The target is restriction endonuclease subunit S from Pseudomonadota: MPAEALCEAVIDCKNRTPPETADGHPVIRTPNVRDGKLVWIDLAFTDAASYEVWTARGRPKAGDVVITREAPFGEARVIPEQVYAPCLGQRMMMYQTAPGKLRADYLVYAIYSHRVQKRLFELAGGSTVGHIRVGDIRTLSIPHPMEVNEQERIASALNGISNGLKDAANTHKKLCSIKQGLMEDLLTGERRVTQLLAQAETQ

The starting binder is a nanobody, numbered sequentially along its chain: DVQLQASGGGSVQAGGSLRLSCVASQNLSSFDSIGWYRQVPGSQRERVALIHYDLTGYAGSVEGRFTISRDNAKNSIYLQMNNLKPEDSAVYYCRANNKGDYWGQGTQVTVSS

All structures and shifts in binding described here are computed predictions, not measurements.

The first variant makes the change G57S in CDR2, where the binder's glycine only grazes target Trp40. By the model's reckoning, it is a far stronger binder than the starting design, and it becomes the running best. Ser57 rests against target Trp40 and Leu43 and hydrogen-bonds to their backbone. Its small hydroxyl side chain probably anchors CDR2 to this target loop without crowding it.

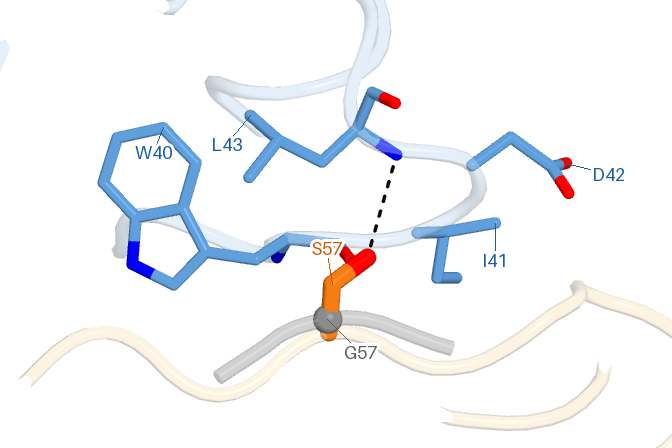
G57S beside target Trp40, Ile41, Asp42 and Leu43, with the old residue gray, the new one orange and the target blue. Each close-up shows one of several predicted models, with close polar atoms joined by dashes; a bond that most other predictions lack is treated as absent in the text.

H52N and D54A alter CDR2, where His52 lies against target Phe45 and Asp54 against target Gln82. Taken together, the changes may well tighten binding, according to the prediction, and both are carried forward. The smaller residues keep those contacts, while binder Arg47, Tyr53 and Leu55 gain contact with target Phe45, Tyr84 and Gln82, respectively. Binder Tyr58 loses its backbone hydrogen bond to target Trp40. Less bulk or charge may let the loop settle better, though neither change is isolated.

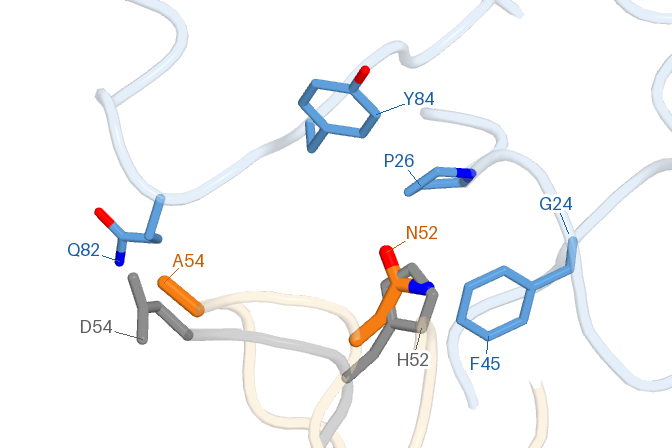
H52N and D54A with target Gly24, Pro26, Phe45, Gln82 and Tyr84.

L50I, Y53Q and S57G replace the CDR2 residues that meet target Phe45, Tyr84 and the Trp40 loop, respectively. The combination is predicted to compromise affinity severely and is dropped. The model cannot place this binder reliably, so its contacts are unknown. Giving up the serine's hydrogen bonds is a likely cause, although the other changes may contribute.

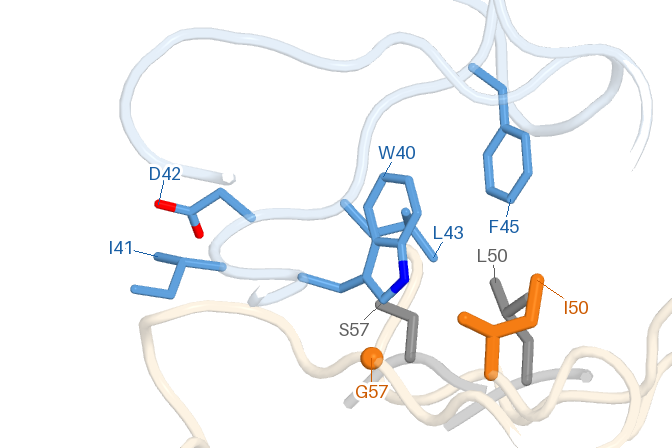
S57G and L50I with target Trp40, Ile41, Asp42, Leu43 and Phe45.

Y53G removes the binder's ring from target Tyr84, and N97G removes a CDR3 side chain that skims target Asp23. Under these changes, predicted affinity goes down, and the running best stands. Gly53 has no stable partner, and Gly97 remains marginal. Binder Ser33 gains a hydrogen bond to target Asp23, but binder Arg47 and Leu55 slip off target Phe45 and Gln82. Lost packing or added loop flexibility could be responsible.

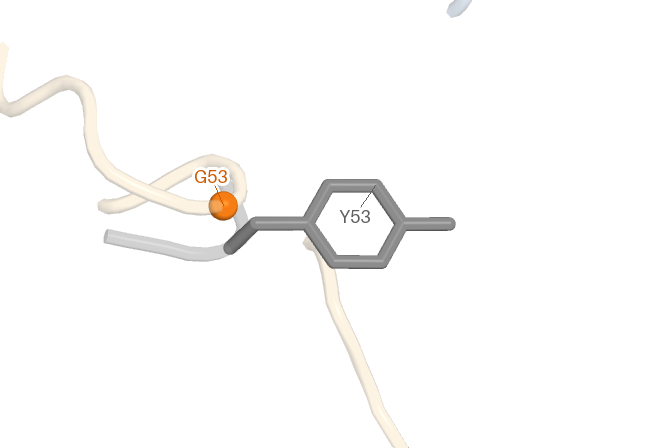
Y53G, with the earlier binder overlaid on the new pose and no target residue near enough to draw.

Y53N comes with L55W, which replaces a CDR2 leucine nestled among target Trp40, Leu43, Gln82 and Val83 and backbone-bonded to Gln82. The model rates this variant a far weaker binder than the running best. Asn53 loses the tyrosine's contact with target Tyr84, and Trp55 retains only Trp40 and Leu43. Hydrogen bonds form elsewhere, but binder Ser57 loses its bond to target Leu43. The indole may be too large for this hydrophobic patch.

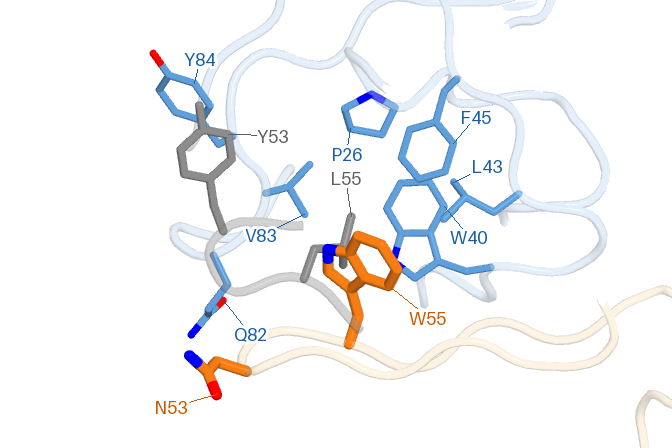
L55W and Y53N with target residues including Trp40, Leu43, Gln82, Val83 and Tyr84.

D32E lengthens an acidic CDR1 residue that has no lasting contact with the target. Taken alone, it is expected to bind about as tightly as the running best, and it is not adopted. Glu32 also stays unengaged, which probably explains the tolerance. Binder Ser33 now touches target Asp23, and binder Arg47 bonds to the backbone of target Ala22, without evident benefit.

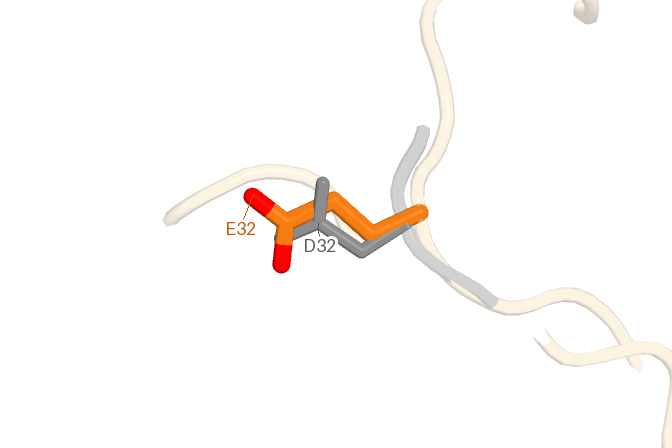
D32E, with no target residue near enough to draw.

S33R changes a CDR1 serine with no stable target partner, while L55Y replaces the leucine between the target's Trp40 and Gln82 loops. The pair sharply compromises computed affinity. Arg33 forms a salt bridge with target Asp23 and reaches Phe45, but Tyr55, now against target Pro26, Trp40 and Leu43, loses Gln82 and Val83. Binder Arg47, Asn52 and Tyr53 also lose packing. A ring at position 55 may again fit poorly, or the arginine may displace its neighbors.

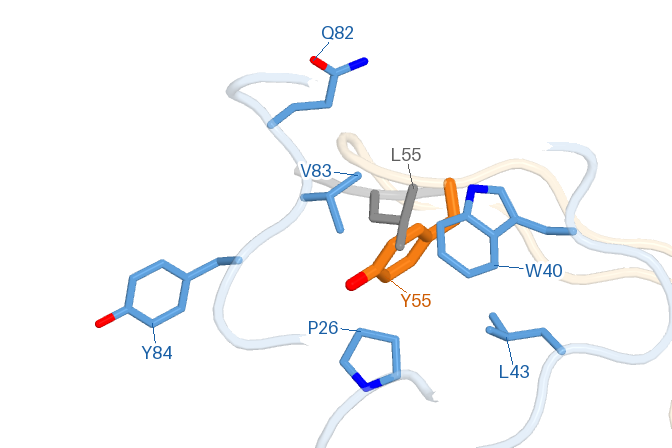
L55Y with target Pro26, Trp40, Leu43, Gln82, Val83 and Tyr84.

Y58W alters a CDR2 residue whose backbone pairs with that of target Asp42, and R95L replaces the CDR3 arginine salt-bridged to target Asp23. With both in place, modelled affinity falls steeply. Trp58 keeps the backbone bond and adds contact with target Val39, Trp40 and Ile41, and binder Glu63 pairs with target Arg34. Leu95, however, holds nothing, and binder Asp101 now lies near target Asp23. Trading charge attraction for repulsion plausibly outweighs the gains.

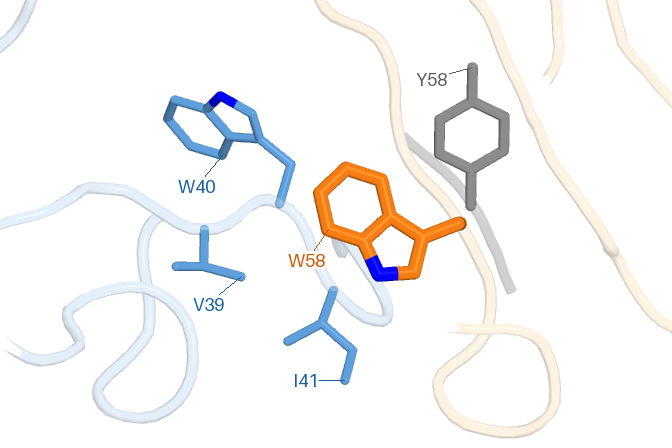
Y58W with target Val39, Trp40 and Ile41.

Y53G returns with L55I, removing the binder's ring at target Tyr84 and reshaping the leucine beside target Trp40, Leu43, Gln82 and Val83. By the model's estimate, this variant is about as good a binder as the running best, which stays unchanged. Gly53 is disengaged, and Ile55 leans on target Pro26 and Trp40. The patch seems to accept another aliphatic residue of the same size. Tyr53 may be dispensable, pointing to N97G in the earlier decline, unless isoleucine compensates here.

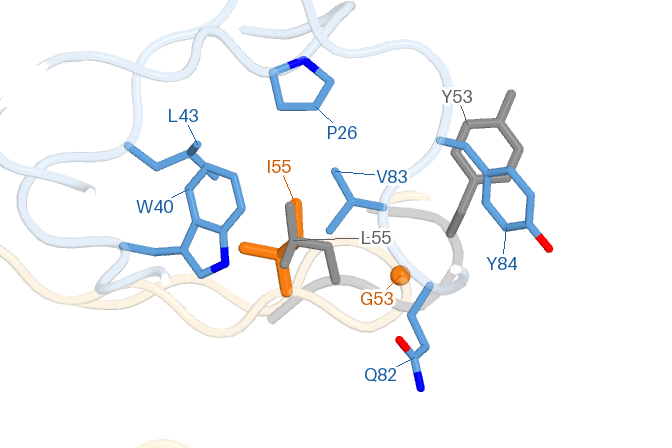
L55I and Y53G with target Pro26, Trp40, Leu43, Gln82, Val83 and Tyr84.

N52D, L55F and Y58N alter the CDR2 residues at target Phe45, the Trp40 patch and the Asp42 backbone, respectively. Taken as a whole, the variant is predicted to bind far less tightly than the running best. No dependable arrangement of the complex emerges, so contacts cannot explain the result. An aromatic residue at position 55 and a negative charge beside target Phe45 are both suspects.

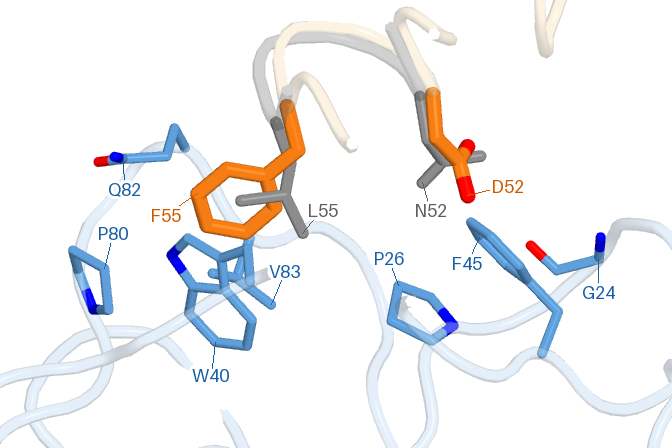
L55F and N52D, overlaid on the earlier design's pose, with target residues including Pro26, Trp40, Phe45 and Val83.

N97H puts a ring in place of the CDR3 asparagine that brushes target Asp23. The change leaves predicted affinity about where it was and is not retained. His97 sits more fully against Asp23, while binder Arg47 leaves target Phe45, so the gain and loss may cancel.

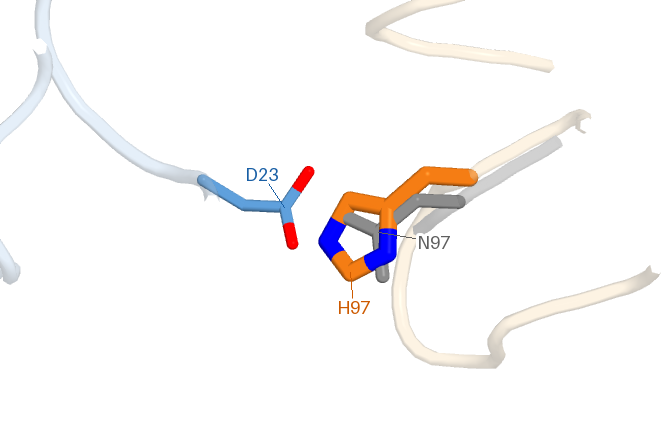
N97H with target Asp23.

S33A trims the unengaged CDR1 serine, and N52R enlarges the binder residue resting on target Phe45. Under this pair, computed affinity drops a long way. Ala33 stays free, while Arg52 keeps Phe45 and forms a salt bridge with target Asp23. Other polar contacts appear, but binder Arg47, Tyr53 and Leu55 lose the packing that arrived with H52N and D54A. A long side chain at position 52 may undo that fit.

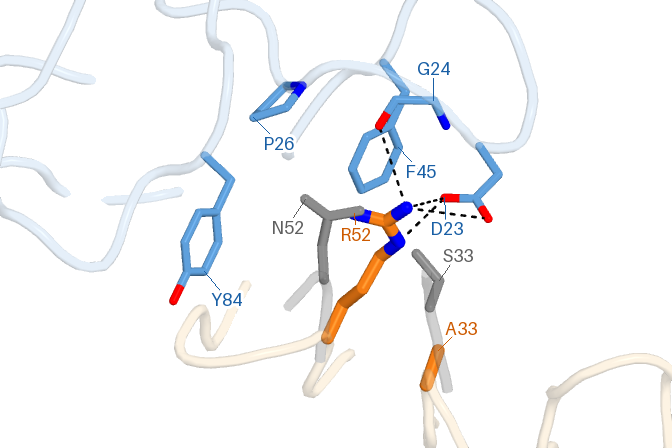
N52R and S33A with target Asp23, Gly24, Pro26, Phe45 and Tyr84.

L50W enlarges the CDR2 leucine that lies against target Phe45. The model judges this variant a much weaker binder than the running best. Trp50 spreads over target Asp42, Leu43 and Phe45, and binder Tyr58 regains its backbone bond to target Trp40, but binder Ala54 parts from target Gln82. These contacts hardly explain so large a loss, though the indole may wedge the surfaces out of alignment.

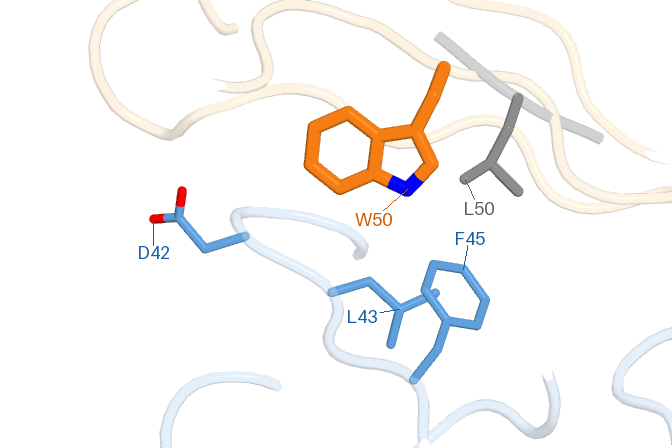
L50W with target Asp42, Leu43 and Phe45.

Y53W and R95K exchange the binder's aromatic residue at target Tyr84 and its cation at target Asp23 for chemical relatives. Together, they are expected to make binding much looser than in the running best. Both interactions survive, and new hydrogen bonds reach target Ala22, Asp23 and Gly24, but binder Ser57 loses its bond to target Leu43. The binder may shift at the expense of its serine anchor, and either change could be the cause.

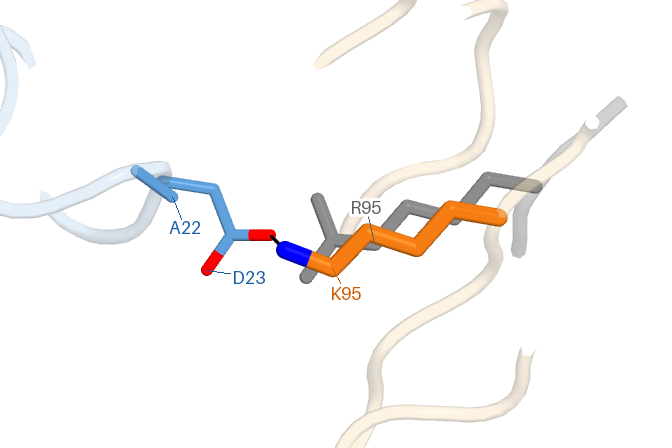
R95K with target Ala22 and Asp23.

D32E and N97H reappear with T56I in CDR2. Binder Asp32 has no stable partner, while Thr56 and Asn97 only graze target Trp40 and Asp23, respectively. The combination boosts predicted affinity and becomes the running best. His97 settles against Asp23, Glu32 stays free and Ile56 remains peripheral, while binder Arg47 and Leu55 lose touch with target Phe45 and Gln82. The contacts do not explain the gain. Since D32E and N97H are each neutral alone, either T56I or a joint effect may account for it.

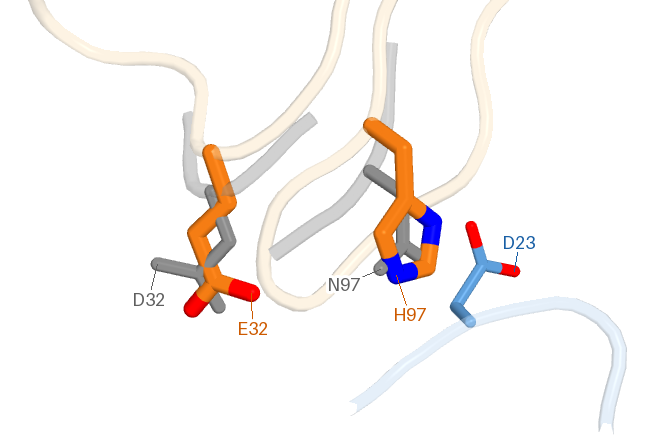
N97H and D32E with target Asp23.

A54T, S57N and A59V all fall in CDR2. Ala54 touches target Gln82, Ser57 bonds to the backbone of target Trp40 and Leu43, and Ala59 skims target Ile41 and Asp42. Under these changes, modelled affinity goes down sharply. Thr54 gains a hydrogen bond to the Gln82 backbone, and Val59 stays marginal. Asn57 presses on target Trp40, Leu43 and Phe45 without the serine's hydrogen bonds, whose loss is the likeliest cause, though it is not isolated.

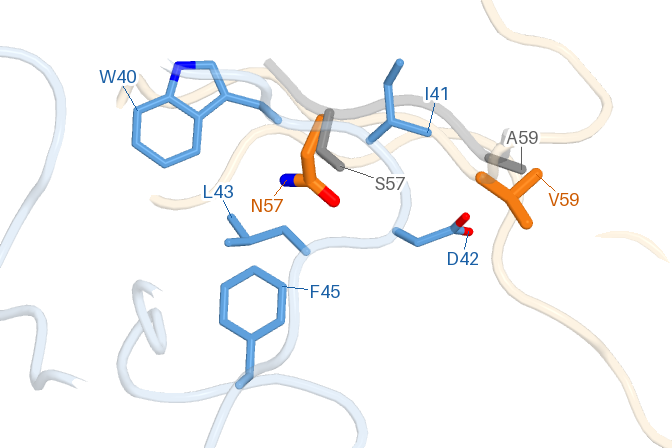
S57N and A59V with target Trp40, Ile41, Asp42, Leu43 and Phe45.

The best design overall carries D32E, H52N, D54A, T56I, G57S and N97H. It has a confidently modelled interface and is predicted to bind far better than the starting nanobody: DVQLQASGGGSVQAGGSLRLSCVASQNLSSFESIGWYRQVPGSQRERVALINYALISYAGSVEGRFTISRDNAKNSIYLQMNNLKPEDSAVYYCRAHNKGDYWGQGTQVTVSS

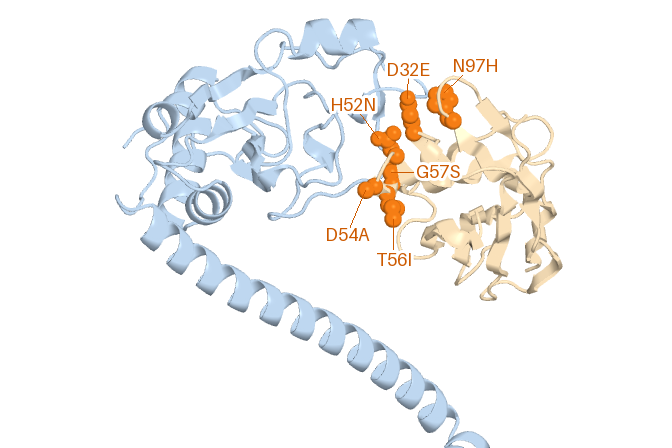
The final complex, with the target pale blue, the binder pale orange and side chains that differ from the start as orange spheres.

The predictions favor a binder that meets this target mainly through a closely fitted CDR2. The clearest preference is serine at binder position 57, small enough to approach target Trp40 and Leu43 and able to bond to their backbone. Binder Arg47, Tyr58 and Gly60 add hydrogen bonds to the same target loop. Medium-sized aliphatic side chains suit binder position 50, against target Phe45, and position 55, against target Trp40, Leu43 and Val83. Compact, neutral residues at binder positions 52 and 54 are favored as a pair. In CDR3, Arg95 appears worth keeping opposite target Asp23, although it is never changed alone.

The predictions argue against tryptophan at binder position 50. Less directly, because the changes come in groups, they also disfavor aromatic residues at 55, charged residues at 52, and glycine or asparagine at 57. An added salt bridge or a broader contact is no assurance of better predicted binding when it disturbs the existing fit.